An arginine stands out on a helix of FliT from Methylomagnum ishizawai, the target here. It offers a binder both a positive charge and a long stem to lie against.

Target sequence: MSELRSQAETVLALSRRLLALATQGAWAGIAEAERRRTEALSQLFLIDLSDPEDRRFLTDTVENILALDAQTVALVEQERDQAAGQLRQIQLGRQGKNAYLAVRDESSY

Starting nanobody (VHH): EVQLVESGGGLVQPGGSLRLSCTASGMSFGHNVMGWYRQAPGNQRELAATIDTDGFIYYADSVKGRFTISRDKNTVYLQMNSLKPEDTAVYYCHLFIIRDYSPSKDYWGQGTQVTVSS

The structures and binding changes all come from a computer model that predicts and judges interfaces, and none is measured. Numbering runs sequentially along each chain, without an antibody scheme, and every mutation is in the binder.

That arginine is target R16, which initially meets binder H31 in the CDR1 loop and I98 and D100 in CDR3. Each round mutates the template, the best design so far, and is compared with it.

## Round 1: across the loops

Q: Binder V33 grazes target A20 and Q24, T50 hydrogen-bonds to Q24, F56 rests against R17, and R99 skims L68 and Q71. What's the binding verdict on V to N at position 33, T to Y at 50, F to W at 56 and R to A at 99?

A: Unfavorable: weaker predicted binding, so the template stays. The variant cannot be placed reliably on FliT. Larger rings may crowd CDR2, but no single mutation can be blamed.

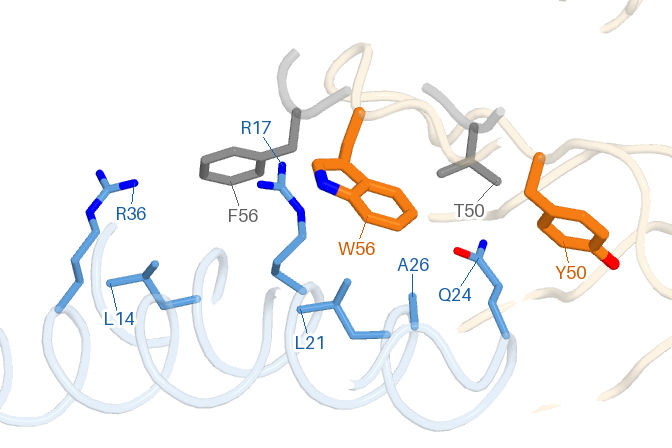
F to W at position 56 and T to Y at 50, with old side chains gray, new ones orange, and target residues including R17, L21 and Q24 blue. Only one of the repeated predictions is pictured each time, with dashes for its possible hydrogen bonds; the text follows the consensus of the predictions, so the two can differ.

## Round 2: positions 52 and 96

Q: Binder D52 in CDR2 has no lasting target contact, while F96 in CDR3 covers target L19, A20 and T23. What do D to W at position 52 and F to N at 96 do to the interaction?

A: They loosen it greatly in the prediction and are dropped. No dependable bound arrangement emerges. Polar asparagine may suit that largely nonpolar patch poorly, though the tryptophan could also be responsible.

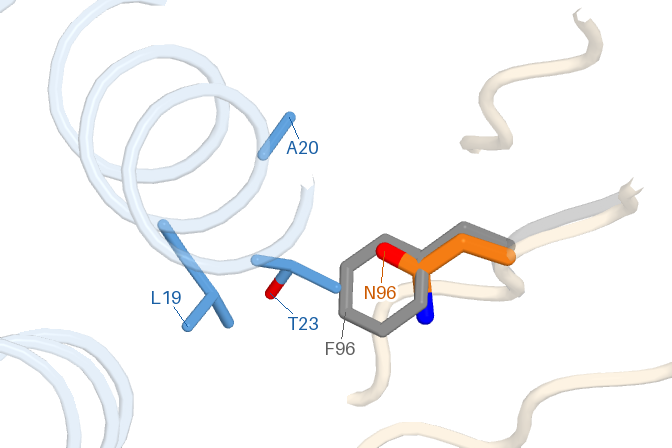
F to N at position 96, beside target L19, A20 and T23.

## Round 3: position 52

Q: Binder D52 makes no steady contact with FliT. Does D to P at position 52 improve binding, or is it a liability?

A: It's a serious predicted liability, and D52 stays. The binder's placement is uncertain, so contacts offer no explanation. Proline restricts the backbone and might distort CDR2.

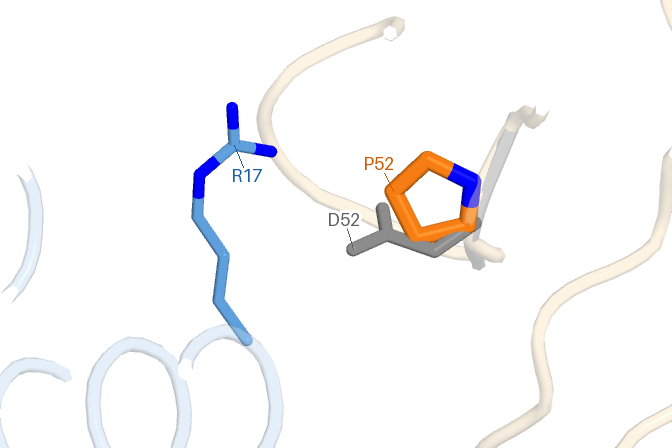
D to P at position 52 near target R17, with the variant laid onto the template's pose.

## Round 4: positions 31, 50, 101 and 102

Q: Binder H31 hydrogen-bonds to target R16, T50 to Q24, and S102, by a backbone link, to Q71; binder Y101 leans on target N64. Would H to Y at position 31, T to G at 50, Y to S at 101 and S to Y at 102 make the binder better?

A: Probably not; predicted binding looks unchanged, and the template stays. Those hydrogen bonds disappear, though Y31 still lies against target R16. Binder S101 now hydrogen-bonds to target N64, L47 reaches Q24, and I98 reaches L19 and A20. Gains and losses plausibly cancel.

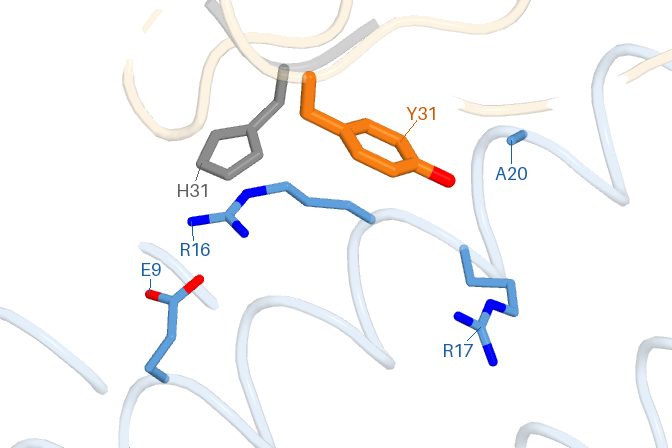
H to Y at position 31, with target E9, R16, R17 and A20.

## Round 5: position 54

Q: Binder D54 in CDR2 brushes target A13 and R16. Should I expect D to L at position 54 to leave binding intact, or change it?

A: Expect a change for the worse, so D54 remains. The model finds no trustworthy placement, but removing a negative charge near target R16 is a plausible cost.

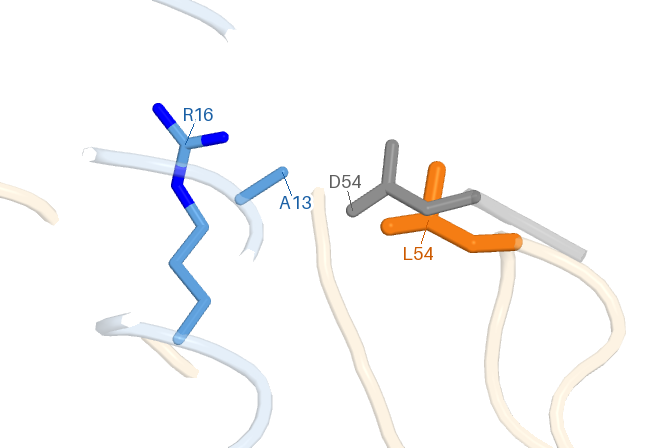
D to L at position 54, beside target A13 and R16.

## Round 6: positions 56 and 104

Q: Binder F56 lies against target R17, and binder S104 hydrogen-bonds to target Q71. How's binding affected by F to Y at position 56 and S to Q at 104?

A: Negatively, in the prediction, and neither is kept. The new contacts are uncertain. Either the added hydroxyl or the longer glutamine might fit poorly.

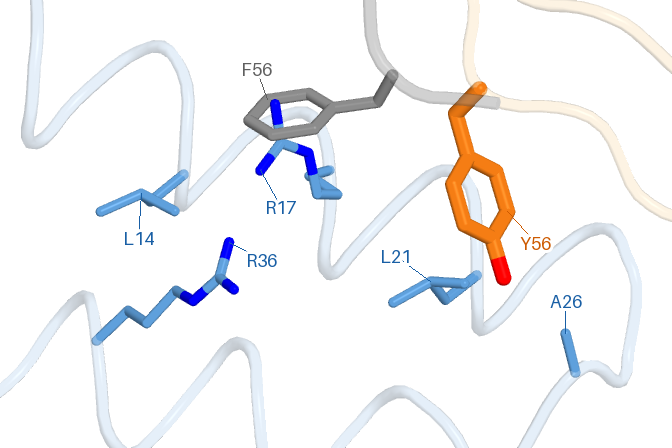
F to Y at position 56, among target residues including L14, R17 and L21.

## Round 7: positions 101 and 102

Q: In CDR3, Y101 rests on target N64 and S102 has a backbone hydrogen bond with target Q71. What's the binding verdict on Y to W at position 101 and S to D at 102?

A: Unfavorable: much weaker predicted binding, so both are discarded. Without a reliable complex, one can only guess that extra bulk or charge disturbs the loop.

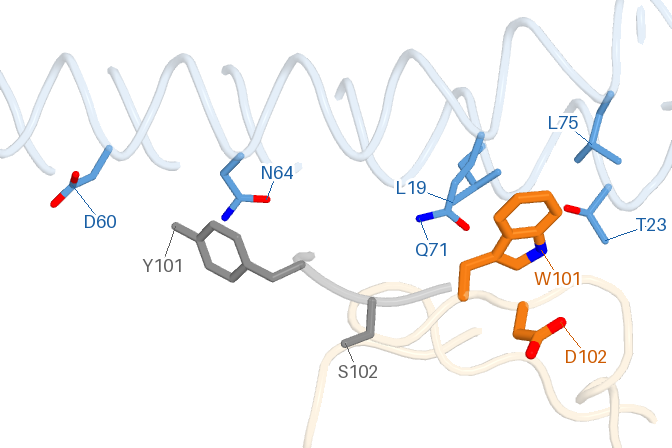
Y to W at position 101 and S to D at 102, laid onto the template's pose near target D60, N64 and Q71.

## Round 8: position 101

Q: The ring of binder Y101 sits against target N64. What does Y to H at position 101 do to the interaction?

A: Nothing notable; the predicted interaction holds, and the template keeps Y101. The smaller histidine only grazes N64, suggesting that close packing here contributes little.

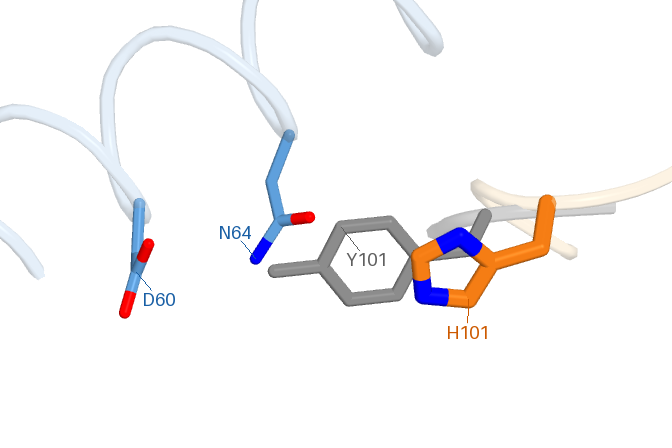
Y to H at position 101, with target D60 and N64.

## Round 9: positions 33 and 96

Q: Binder V33 skims target A20 and Q24, while F96 presses on target L19, A20 and T23. Do V to S at position 33 and F to M at 96 improve binding, or are they a liability?

A: They improve predicted binding greatly, and this becomes the template. S33 hydrogen-bonds to target Q24, and M96 covers the same patch as the ring. Binder D54 and F56 settle against target A13, with F56 also reaching L14, while binder T50 and S104 lose their hydrogen bonds. Flexible methionine may let the binder seat better, though this round cannot divide the credit.

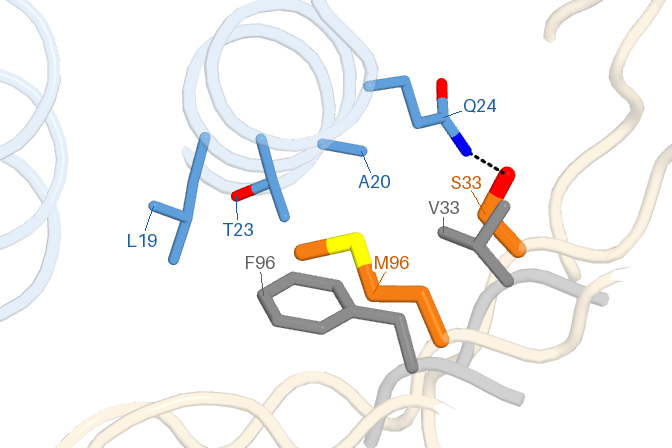
F to M at position 96 and V to S at 33, with target L19, A20, T23 and Q24.

## Round 10: position 103

Q: Binder P103 in CDR3 makes only glancing contact with target Q71. Would P to D at position 103 make the binder better?

A: Probably not; it looks far worse in the model and is set aside. D103 also just brushes Q71. Binder D100 loses its salt bridge to target R16 and its backbone bond with Q71, and Y101 leaves target A67, although binder D54 gains a bridge to R16 and L47 meets target Q24. Repulsion between D103 and nearby D100 may rearrange the loop.

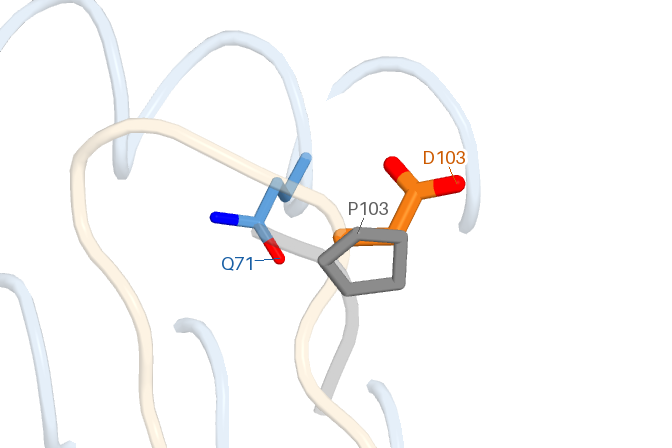
P to D at position 103, beside target Q71.

## Round 11: along CDR3

Q: Binder D100 forms a salt bridge with target R16, hydrogen-bonds to N64, touches L68 and has a backbone bond with Q71. Binder P103 grazes target Q71, S104 grazes L19 and Q71, and K105 has no steady partner. Should I expect D to V at position 100, P to D at 103, S to T at 104 and K to L at 105 to leave binding intact, or change it?

A: Expect a change for the better; all four enter the template. V100 keeps the packing against target N64 and the backbone bond, and T104 rests on target L19. Binder D54 takes over the bridge to R16, while Y101 trades packing for a hydrogen bond to N64. D103 may be tolerable once the charge at 100 is gone, but no mutation earns the credit alone.

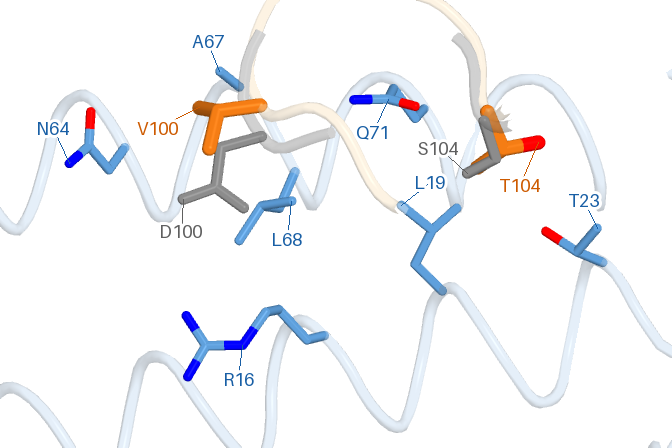
D to V at position 100 and S to T at 104, with target residues including R16, L19, N64 and Q71.

## Round 12: positions 103 and 104

Q: Binder D103 skims target Q71, and T104 lies against target L19. How's binding affected by D to S at position 103 and T to S at 104?

A: It isn't, really, in the prediction, so the template stands. Both serines touch FliT only lightly, while binder M96 picks up target L19, perhaps compensating. Neither D103 nor T104 appears essential.

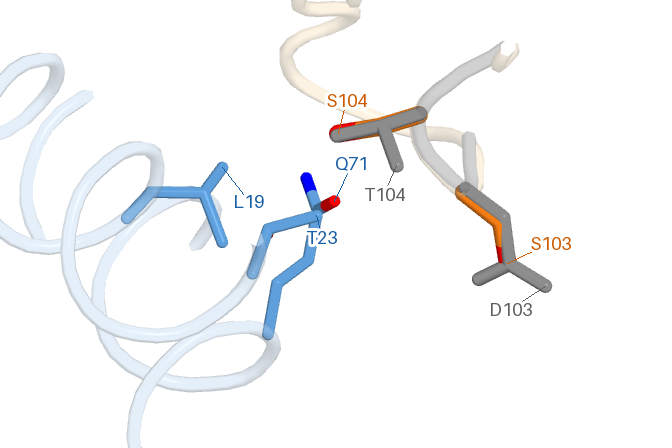
T to S at position 104 and D to S at 103, with target L19, T23 and Q71.

## Round 13: position 96

Q: Binder M96 now contacts target A20, T23 and Q24. What's the binding verdict on M to F at position 96, which restores the starting residue?

A: Unfavorable: weaker computed binding, and M96 stays. The ring covers target L19, A20 and T23, but binder S102 loses its backbone bond with target Q71, and T104 comes off L19. A rigid, bulky ring probably displaces the rest of CDR3.

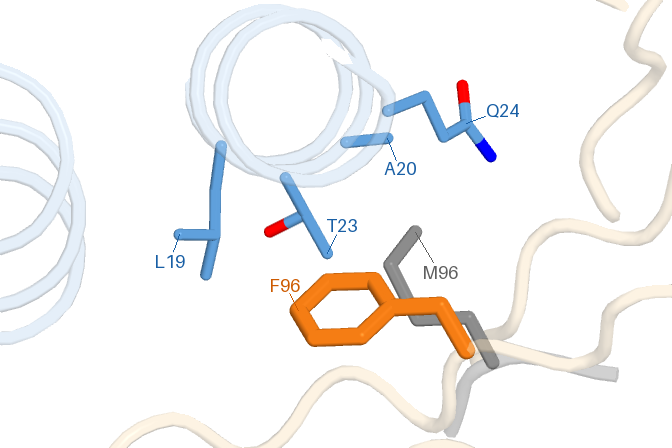
M to F at position 96, with target L19, A20, T23 and Q24.

## Round 14: position 33

Q: Binder S33 in CDR1 hydrogen-bonds to target Q24. What does S to V at position 33, which restores the starting residue, do to the interaction?

A: Nothing notable; the modelled interaction holds, and the template keeps S33. Valine merely brushes target A20 and Q24, and binder T50 stops resting on Q24. The hydrogen bond seems dispensable, pointing to position 96 as the main source of the gain in round 9.

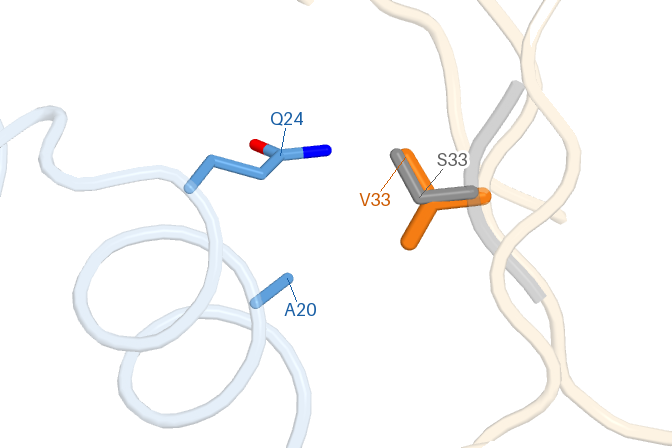
S to V at position 33, beside target A20 and Q24.

## Round 15: position 96 again

Q: Binder M96 lies across target A20, T23 and Q24. Does M to L at position 96 improve binding, or is it a liability?

A: It improves predicted binding, and L96 joins the template. Leucine touches the same residues, so contacts alone do not explain the gain. It may fill the space with less flexibility to lose than methionine and less bulk than phenylalanine.

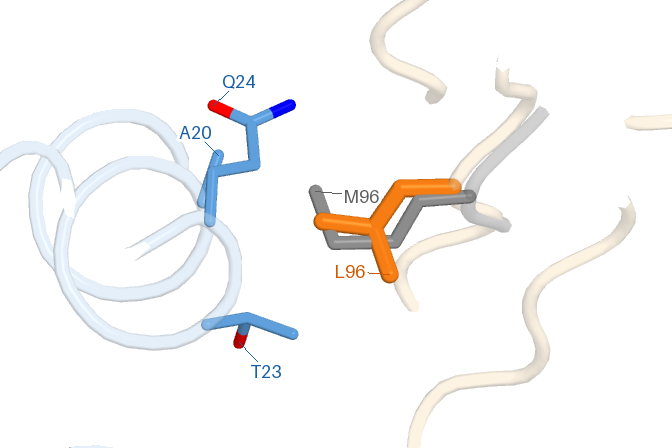
M to L at position 96, with target A20, T23 and Q24.

## Round 16: position 54 again

Q: Binder D54 rests on target A13 and forms a salt bridge with R16, while sitting near the like charge of target E9. Would D to I at position 54 make the binder better?

A: Probably not; predicted binding looks far worse, and D54 stays. Isoleucine keeps the A13 contact but cannot pair with R16. That attraction apparently outweighs any repulsion from E9, in keeping with leucine's result in round 5.

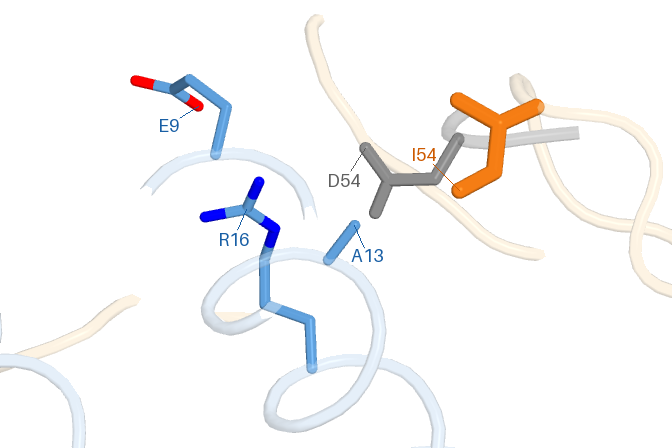
D to I at position 54, with target E9, A13 and R16.

## Round 17: positions 58 and 99

Q: Binder Y58 in CDR2 leans on target L21 and A26, and R99 in CDR3 has a backbone hydrogen bond with target Q71. Should I expect Y to L at position 58 and R to S at 99 to leave binding intact, or change it?

A: Expect a large change for the worse; neither is kept. The binder shifts, and neither new residue holds a steady contact. Binder L47, T50 and F56 lose their packing with target A26, Q24 and A13, respectively. The tyrosine may anchor this side, but the mutation at 99 could matter too.

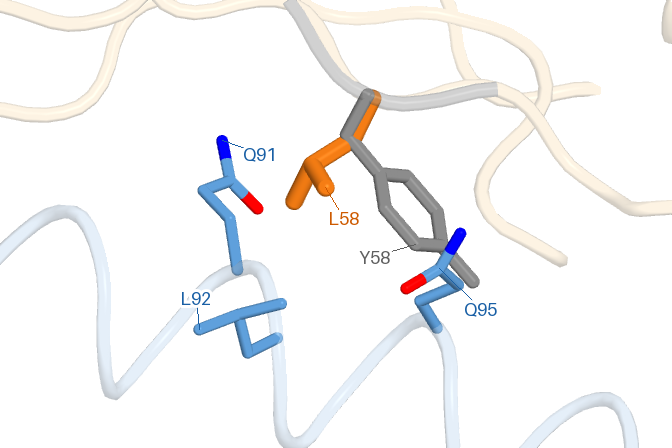
Y to L at position 58, with the template laid onto the new pose and target Q91, L92 and Q95 drawn.

## Round 18: position 94

Q: Binder H94, at the base of CDR3, has no lasting contact with FliT. How's binding affected by H to S at position 94?

A: It isn't, really, by the model's estimate, and H94 remains. Serine makes no steady contact either, which probably explains the indifference.

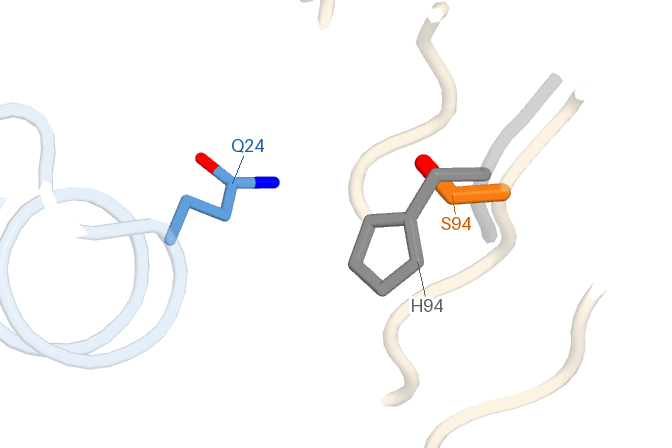
H to S at position 94, with target Q24.

## Round 19: positions 94, 98, 100 and 101

Q: Binder H94 has no steady partner, and I98 lies along target R16. V100 touches target N64 and has a backbone bond with Q71, while Y101 hydrogen-bonds to target N64 and rests on A67. What's the binding verdict on H to Q at position 94, I to W at 98, V to Q at 100 and Y to Q at 101?

A: Unfavorable: far weaker predicted binding, so the template stays. W98 spreads over target R16, L19 and A20, and Q94 brushes target Q24. However, binder Q100 loses the Q71 bond, Q101 only grazes N64, and I57 loses its backbone bond with target R17. Tryptophan might wedge the surfaces apart, though its effect is not isolated.

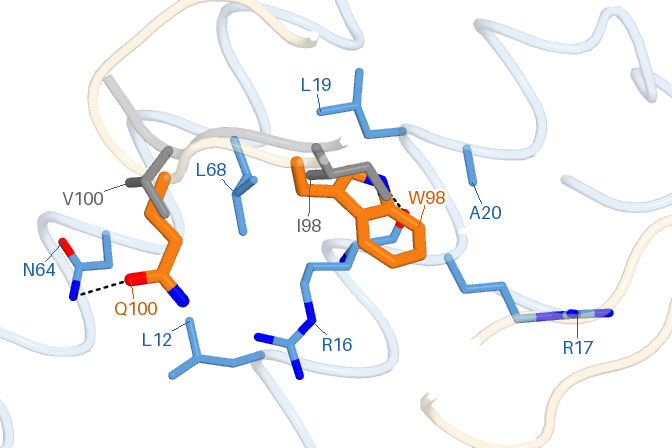
I to W at position 98 and V to Q at 100, with target residues including R16, L19, A20 and N64.

## What FliT wants from a binder

The best design is the template from round 15, predicted to bind far better than the start, with a confidently modelled interface. It carries V to S at position 33, F to L at 96, D to V at 100, P to D at 103, S to T at 104 and K to L at 105.

Final sequence: EVQLVESGGGLVQPGGSLRLSCTASGMSFGHNSMGWYRQAPGNQRELAATIDTDGFIYYADSVKGRFTISRDKNTVYLQMNSLKPEDTAVYYCHLLIIRVYSDTLDYWGQGTQVTVSS

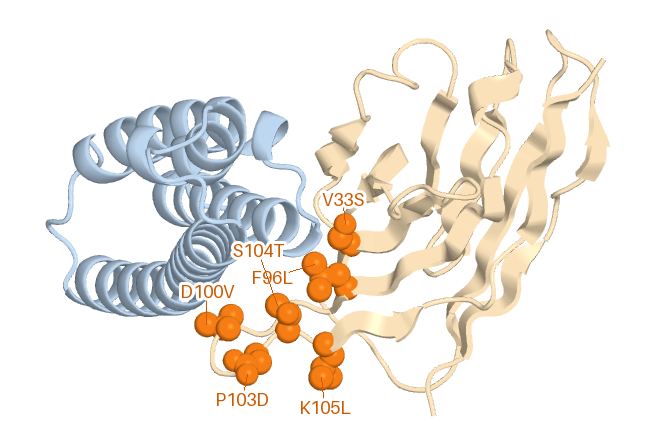
The whole final complex, with the target pale blue, the binder pale orange and side chains that differ from the start as orange spheres.

The predictions most clearly favor a medium-sized aliphatic side chain at binder position 96, against target A20, T23 and Q24, and an aspartate at 54 to pair with target R16. At 96, leucine beats methionine, which beats phenylalanine.

On evidence from combined mutations only, they also favor keeping binder F56 against target A13, L14 and R17, binder Y58 against target L21 and A26, and binder I98 along target R16. CDR3 holds target Q71 through backbone hydrogen bonds at positions 99, 100 and 102, so loop shape probably matters there. Binder positions 33, 94, 101 and 104 tolerate some substitutions.

The predictions argue against hydrophobic replacements at 54, proline at 52, and aspartate at 103 while 100 is also aspartate. Every variant that adds tryptophan fares worse as well, though always alongside other mutations.